# Side chains at the interface of a minibinder for SsgA

The target is the sporulation protein SsgA from Streptomyces.

Target sequence: MAYHLDKSLDMELVLAPDEHVTVPASLRYGSDDPYAVTFAFHTGTEAPVTWTFARDLLADGVLRPTGDGDIRLWPSGAGHGMVLNLALSSPAGRARLAAPLRVVTDWLTHTYHLVPAGRETDDLDVEAELCRLLHGAG

Starting binder sequence: NNPGRRRLTVNVKSRIAGGKRIADVYVRDVKTGVIQRFAFELESDADLLFLLARAALKFAASQ

The two are predicted to dock like this:
Amino acid sequence: MAYHLDKSLDMELVLAPDEHVTVPASLRYGSDDPYAVTFAFHTGTEAPVTWTFARDLLADGVLRPTGDGDIRLWPSGAGHGMVLNLALSSPAGRARLAAPLRVVTDWLTHTYHLVPAGRETDDLDVEAELCRLLHGAG
Amino acid sequence: NNPGRRRLTVNVKSRIAGGKRIADVYVRDVKTGVIQRFAFELESDADLLFLLARAALKFAASQ
Repeated sequence: MAYHLDKSLDMELVLAPDEHVTVPASLRYGSDDPYAVTFAFHTGTEAPVTWTFARDLLADGVLRPTGDGDIRLWPSGAGHGMVLNLALSSPAGRARLAAPLRVVTDWLTHTYHLVPAGRETDDLDVEAELCRLLHGAG
Repeated sequence: NNPGRRRLTVNVKSRIAGGKRIADVYVRDVKTGVIQRFAFELESDADLLFLLARAALKFAASQ
């Protein structure tokens, strides 16, 4: 049985310091693909546009600049205004998005409660783990 | 002086034309209500986010 942790949020597509586009998005994680996270962008089409990358890359990126090639991540700002920056590139172009850092970090922490680092290939007792999370949220 | 922070929204619709996938990107300025449509050849769904950014930049430059 696969378990999923999804979180809805607004992200900002940053065109210039004073020109942002709000893009509704979802953070997605499933125990059936435990090494990966997905950012799903809801653009008005029937299906969202998805970008999937290593969970460990996101874990590094919320703490310090990381990534290479098509995906780069770094935190910026101060206090309640801290954001996670996501820079994506392809032959079609480049895009920079910003998400509230606390929202991403809190959600990411829950993914590690569901499937701990180093336990991604283990046969976990997922029901027991979900029970602990529910009681801890309490 | 900088212009005020501009708030734009985007919506995408795709279609098939001439055997090619086309993304129609509609950009709206929330305050003025002005809408423009930009059409791009779409090779992969992964490219849609970059086409949104391109359309929004074109919109901003034309205003």

Every structure here is a prediction, and every binding outcome is inferred from those structures rather than measured.

## The binder's first strand, the loop before it and the helix

With the starting binder as the reference, what does R6K+F50T do?

Result: predicted binding is reduced. In the reference, the binder's Arg6, on the first strand, makes a backbone hydrogen bond with target Asp18, while Phe50, on the helix, lies against target Trp51, Ser90 and the stretch from Ala92 to Ala95. The mutant cannot be placed reliably on the target. Lysine keeps arginine's charge, whereas threonine gives up a broad aromatic ring, so F50T is the likelier cause.

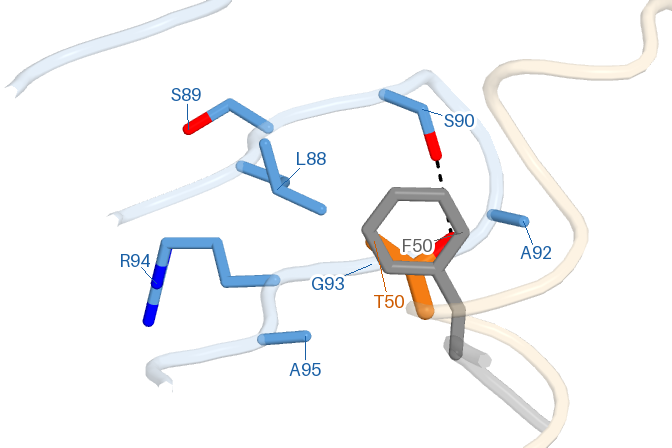
F50T beside target Leu88 to Ser90 and Ala92 to Ala95, with the old side chain in gray, the new one in orange and target residues in blue. In every panel, a dashed line is a polar contact in that particular model; only those that persist from model to model count as bonds in the text.

What happens with R5V+L52I, which puts branched nonpolar side chains in the loop and the helix?

Result: the mutant ranks far better and becomes the reference. Binder Val5 rests against target Asp18 and His20 as arginine did, though without the hydrogen bond to His20. Binder Ile52 keeps leucine's contact with target Thr43 and also reaches Leu13. Better nonpolar fit may explain the gain, but this mutant cannot divide the credit between its edits.

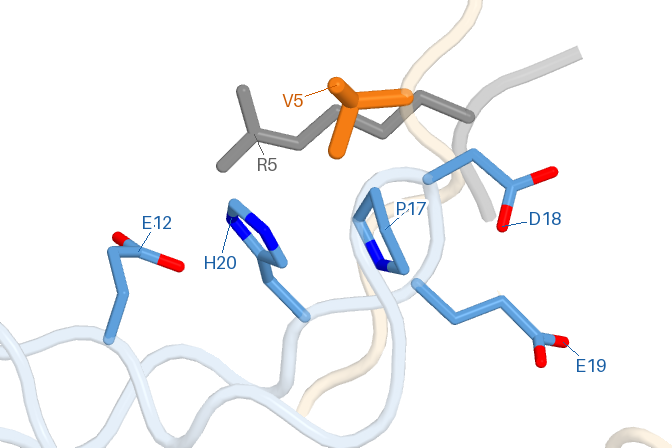
R5V with target Glu12 and Pro17 to His20.

How does V10A+L57R fare, shrinking a strand residue and adding a charge to the helix?

Result: the pair is predicted to boost binding, and both edits are carried forward. Binder Val10 sat against target Val21, whereas alanine only grazes Val21 and Thr43. Binder Arg57 keeps leucine's contact with target Leu15, plausibly through the nonpolar stem of its side chain. Elsewhere, binder Leu48 gains a contact with target Thr45. These modest changes do not clearly explain the improvement.

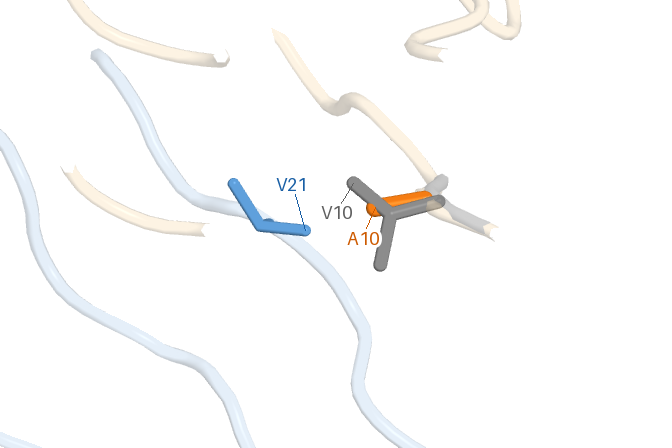
V10A next to target Val21.

Can one ring stand in for another on the helix, as in F50H?

Result: predicted binding is greatly reduced. The binder's Phe50 spreads across target Trp51, Leu88 to Ser90 and Ala92 to Ala95. Histidine reaches only Ala92 to Arg94, with a hydrogen bond to the Gly93 backbone. Binder Asp47 also gains a hydrogen bond to target Ser90, while binder Leu48 leaves target Thr45. This lone edit suggests that new polar contacts cannot replace the burial of a larger, hydrophobic ring.

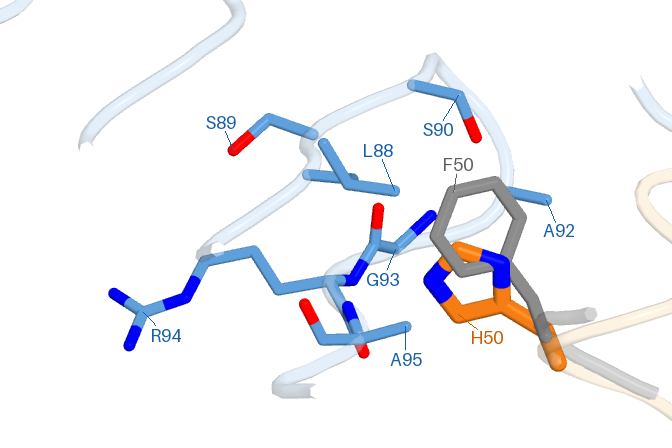
F50H among target Leu88 to Ser90 and Ala92 to Ala95.

## The two ends of the binder's first strand

What follows from V12N+A46K, with an amide late in the strand and a lysine early in the helix?

Result: this mutant ranks worse than the reference. Binder Asn12 keeps valine's backbone hydrogen bond with target Thr43 and adds a further hydrogen bond and packing there, but gives up target Thr45. Binder Lys46, like the alanine before it, hardly meets the target. Binder Leu48 and Leu49 also lose their contacts with target Thr45 and Val49, respectively. Lost packing may outweigh the added hydrogen bond, though either edit could be responsible.

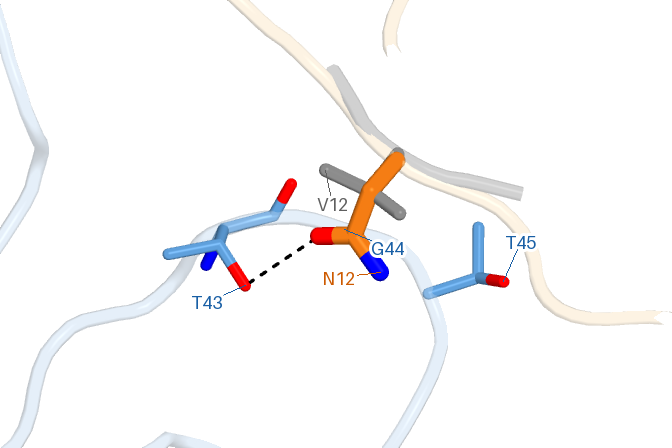
V12N alongside target Thr43, Gly44 and Thr45.

And V5R+N11D, which restores the loop's arginine and places an acid in the strand?

Result: the edits are predicted to diminish binding. Binder Val5 touches target Asp18 and His20, but arginine retains only Asp18, and the salt bridge from binder Arg7 to target Glu12 disappears. Binder position 11 just brushes target Thr43 and Gly44 with either side chain. The contacts point toward V5R, in keeping with the earlier gain from R5V+L52I, although the new negative charge may contribute.

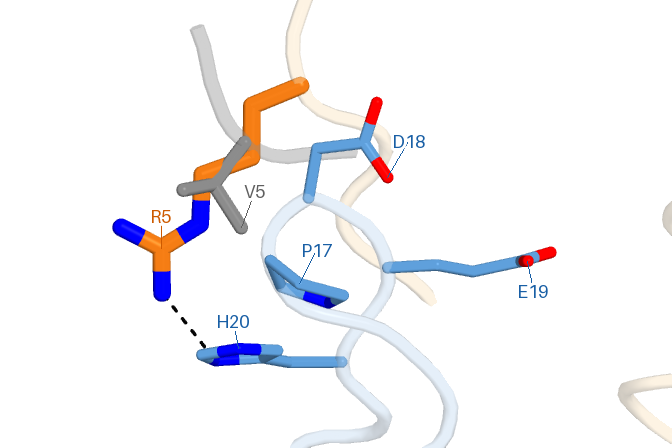
V5R near target Pro17, Asp18, Glu19 and His20.

## The helix and the target's hydrophobic patch

What comes of R6Y+L49K, which removes a positive charge from the strand and adds one to the helix?

Result: the mutant ranks far worse. In the reference, binder Arg6 pairs its backbone with target Asp18 and His20 and forms a salt bridge with Glu19, while binder Leu49 nestles against target Phe41 and Val49. No trustworthy arrangement of the mutant complex emerges. Burying lysine's charge among nonpolar residues is generally costly and offers a plausible explanation, but the tyrosine cannot be ruled out.

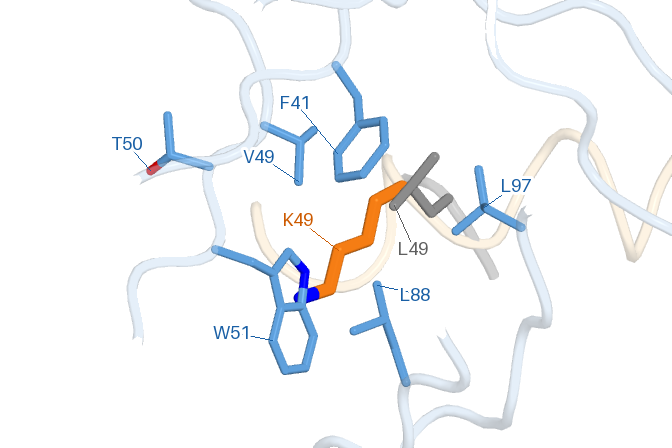
L49K, with the mutant overlaid on the reference's pose, among target Phe41, Val49, Thr50, Trp51, Leu88 and Leu97.

What if the same helix position changes only its branching, through L49I?

Result: predicted binding is essentially unchanged, and the reference keeps leucine. Binder Ile49 trades target Phe41 and Val49 for Leu97, and binder Ala53 comes into contact with target Leu13. This patch seems to accept different contacts from an equally large hydrophobic side chain.

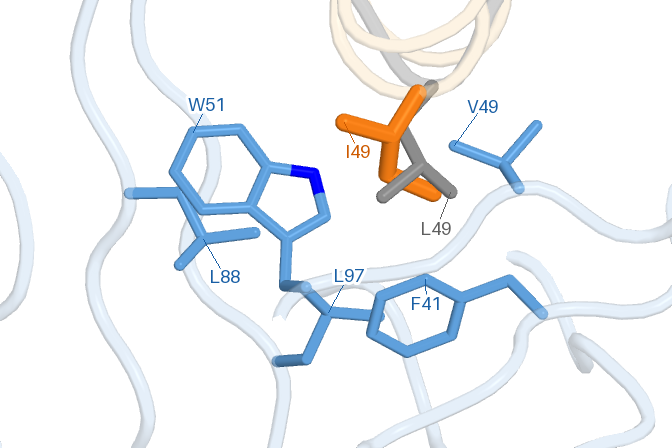
L49I surrounded by target Phe41, Val49, Trp51, Leu88 and Leu97.

One helical turn along, does the added bulk of A53V matter?

Result: the mutant ranks about level with the reference and is not kept. Binder Ala53 only skims target Leu13 and Leu15, whereas valine sits against Leu13 and Ala95. Meanwhile, binder Leu49 loses target Val49, so a gain in one place may be offset next door.

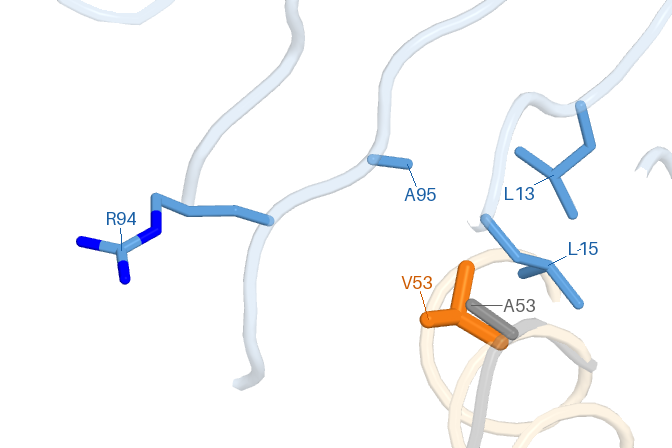
A53V with target Leu13, Leu15, Arg94 and Ala95.

## The target's turns at Asp18 and Ala92

How does the binder respond to G4Y+R6Q, a ring in the loop and a neutral amide in the strand?

Result: predicted binding is reduced. Binder Tyr4 has little more to do with target Asp18 than glycine did. Binder Gln6 preserves the backbone hydrogen bonds with target Asp18 and His20 but loses arginine's packing and salt bridge with Glu19. Either that loss or the removal of a flexible glycine could matter, and this mutant alone cannot tell them apart.

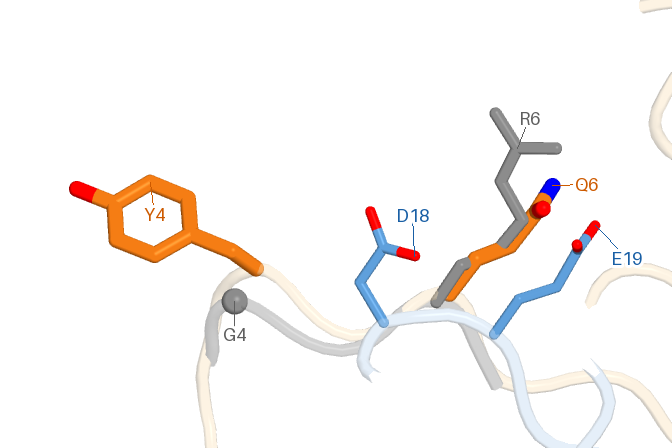
G4Y+R6Q beside target Asp18 and Glu19.

What about V5T+F50E, bringing a hydroxyl to the loop and an acid to the helix?

Result: the pair is predicted to diminish binding sharply. Binder Thr5 keeps valine's contacts with target Asp18 and His20. Binder Glu50, however, meets only target Ala92 and Gly93 out of the wide surface that phenylalanine covered. Binder Arg54 gains a hydrogen bond to the backbone of target Ala92, and binder Leu49 loses target Val49. Given F50H, losing the hydrophobic ring is probably the main cost.

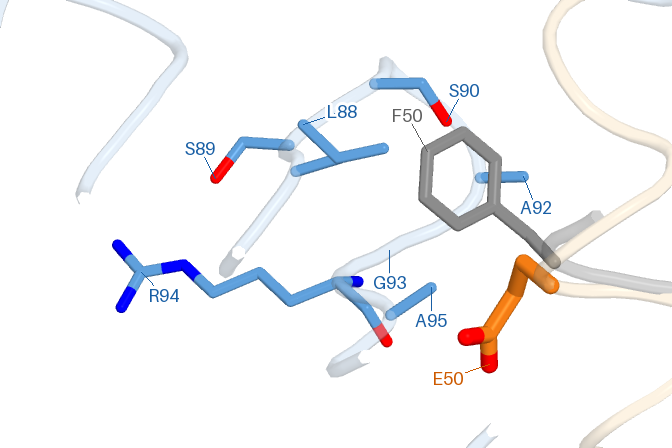
F50E near target Leu88 to Ser90 and Ala92 to Ala95.

What does R6N do on its own at the start of the strand?

Result: predicted binding is about the same, and arginine stays. Like glutamine, binder Asn6 holds the backbone hydrogen bonds with target Asp18 and His20 while letting go of Glu19. The salt bridge therefore looks dispensable, which shifts suspicion in G4Y+R6Q toward the tyrosine.

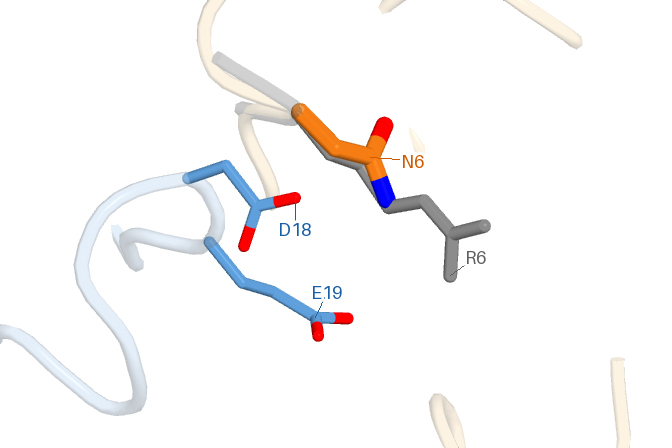
R6N next to target Asp18 and Glu19.

## The target's strand around Glu19 and Val21

Near the end of the helix, what is the effect of the larger side chain in A60L?

Result: predicted binding is improved, and this mutant becomes the reference. Binder Ala60 scarcely reaches target Glu19, but leucine lies against it, presumably along the glutamate's nonpolar carbons. That added packing appears to outweigh the loss of binder Arg6's salt bridge with target Glu19, binder Leu49's contact with target Val49 and binder Ala56's with target Leu15.

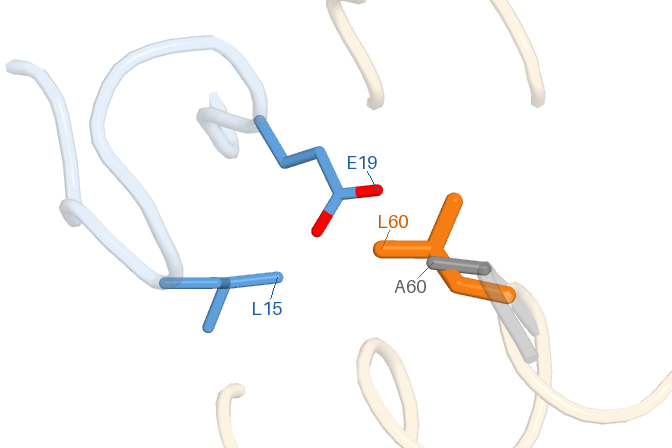
A60L with target Leu15 and Glu19.

Does shortening a side chain in the middle of the strand, with L8V, change anything?

Result: the ranking hardly moves, so leucine remains. Both residues at binder position 8 pair their backbone with target His20 and Thr22 and touch Val21. Binder Arg6 regains its salt bridge with target Glu19, while binder Phe50 loses target Leu88 and Ser89, and binder Ile52 loses target Leu13. Valine suits strands and seems to do the same local job.

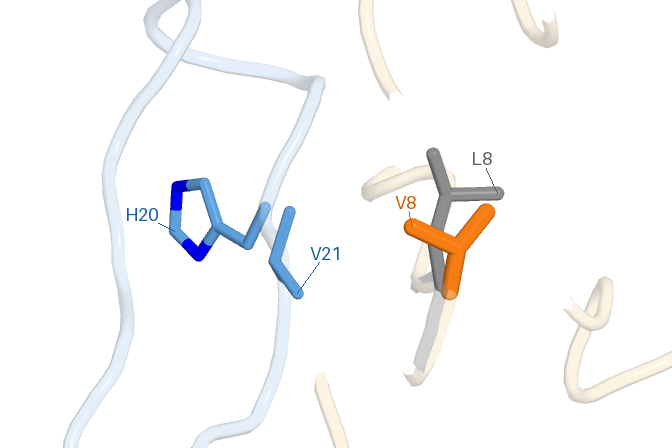
L8V alongside target His20 and Val21.

Suppose the helix's new leucine becomes an acid: how does L60E compare?

Result: it ranks worse. Binder Glu60 still lies against target Glu19, but now brings one negative charge close to another. Binder Ala56 recovers its contact with target Leu15, yet charge repulsion probably dominates. Of the residues tried here, only leucine combines reach with a neutral side chain.

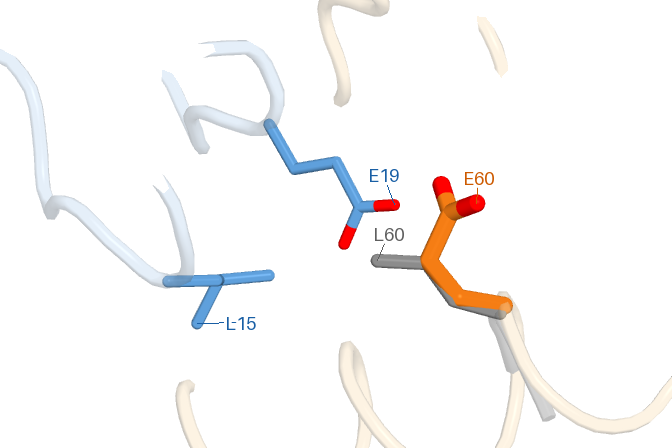
L60E near target Leu15 and Glu19.

## The paired strands and the helix beside them

What happens when V5Q+L49A lengthens a loop side chain and trims one on the helix?

Result: predicted binding is much reduced. Binder Gln5 barely meets target Asp18 and His20, where valine made proper contact, and binder Ala49 touches target Trp51 instead of Phe41. The binder shifts, breaking the backbone hydrogen bonds from its Arg6 to target Asp18 and His20 and from its Leu8 to target His20. New contacts join binder Ala10, Ser14 and Leu42 to target Thr22, Ala47 and Val49, respectively. Alanine may be too small to seat the helix, though V5Q could share the blame.

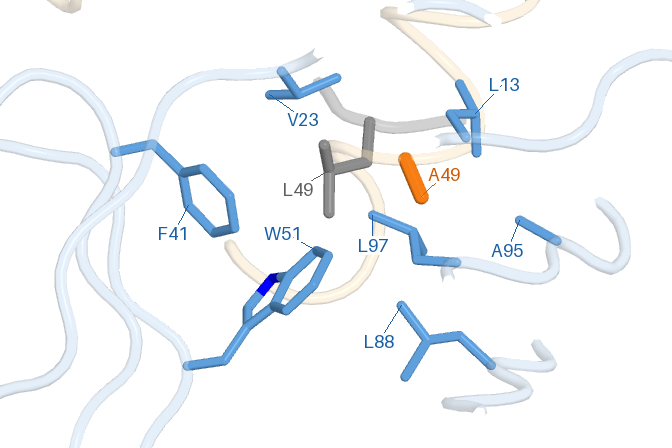
L49A amid target Leu13, Val23, Phe41, Trp51, Leu88, Ala95 and Leu97.

Where does V5R+V12T land, with a valine replaced near each end of the strand?

Result: it ranks worse than the reference. Binder Arg5 only grazes target Asp18 and loses His20. Binder Thr12 keeps the backbone pairing with target Thr43 and adds a hydrogen bond to that residue's backbone, but no longer touches Thr45. Both changes echo earlier mutants and suggest that valine's packing is useful, although neither edit is tested alone.

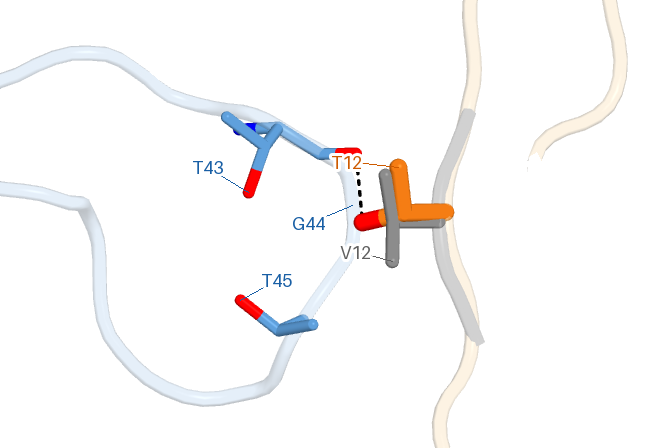
V12T beside target Thr43, Gly44 and Thr45.

What does L8Y+R57L do, placing a ring on the strand and returning leucine to the helix?

Result: predicted binding is roughly unchanged, and the reference stands. Binder Tyr8 keeps leucine's backbone pairing and its contact with target Val21, adding packing and a hydrogen bond with Glu19. Binder Leu57 touches target Leu15 as arginine did, and binder Ala56 and Leu60 now join it. The extra contacts bring no evident gain, so both positions may be tolerant, or the edits may cancel.

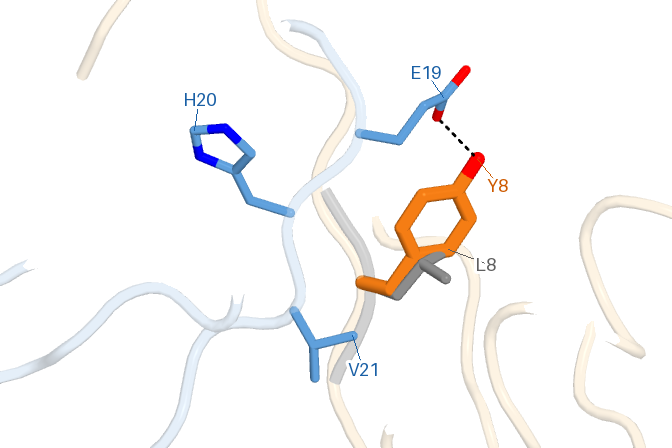
L8Y with target Glu19, His20 and Val21.

## The whole interface

The best design overall carries R5V+V10A+L52I+L57R+A60L. It ranks far better than the start, and its interface is predicted with confidence.

Final binder sequence: NNPGVRRLTANVKSRIAGGKRIADVYVRDVKTGVIQRFAFELESDADLLFLIARAARKFLASQ

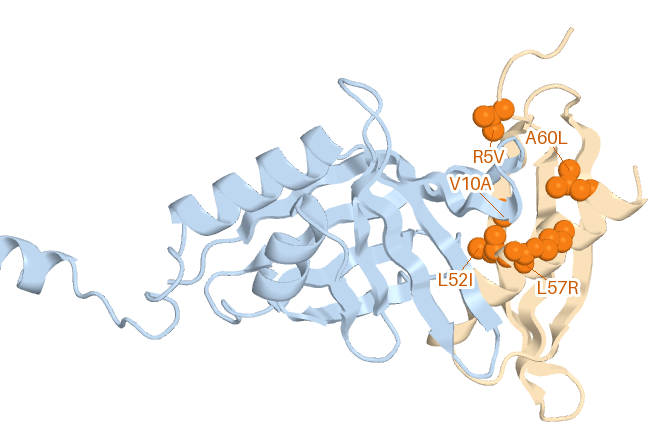
The final complex, with the target in pale blue, the binder in pale orange and the side chains that differ from the start as orange spheres.

What, then, does SsgA want from a binder? The predictions favor a strand whose backbone pairs with target Asp18, His20, Thr22 and Thr43 through binder positions 6, 8 and 12. Side chains at 6 and 8 have some freedom, and the salt bridge to target Glu19 appears optional. Compact, nonpolar valine is favored at binder positions 5 and 12, though that evidence comes from paired edits.

On the binder's helix, the predictions most clearly favor phenylalanine at 50, covering target Trp51 and the turn around Ala92. They also favor leucine or isoleucine at 49 for the hydrophobic patch, and leucine at 60 to reach target Glu19. Binder Ile52, against target Leu13 and Thr43, belongs to an improving pair, as do binder Ala10 and Arg57, but none earns credit alone.

The choices to avoid are polar or charged residues at binder position 50, an acid at 60 and, probably, a charged or very small residue at 49. In these models, an extra hydrogen bond seldom makes up for lost nonpolar packing.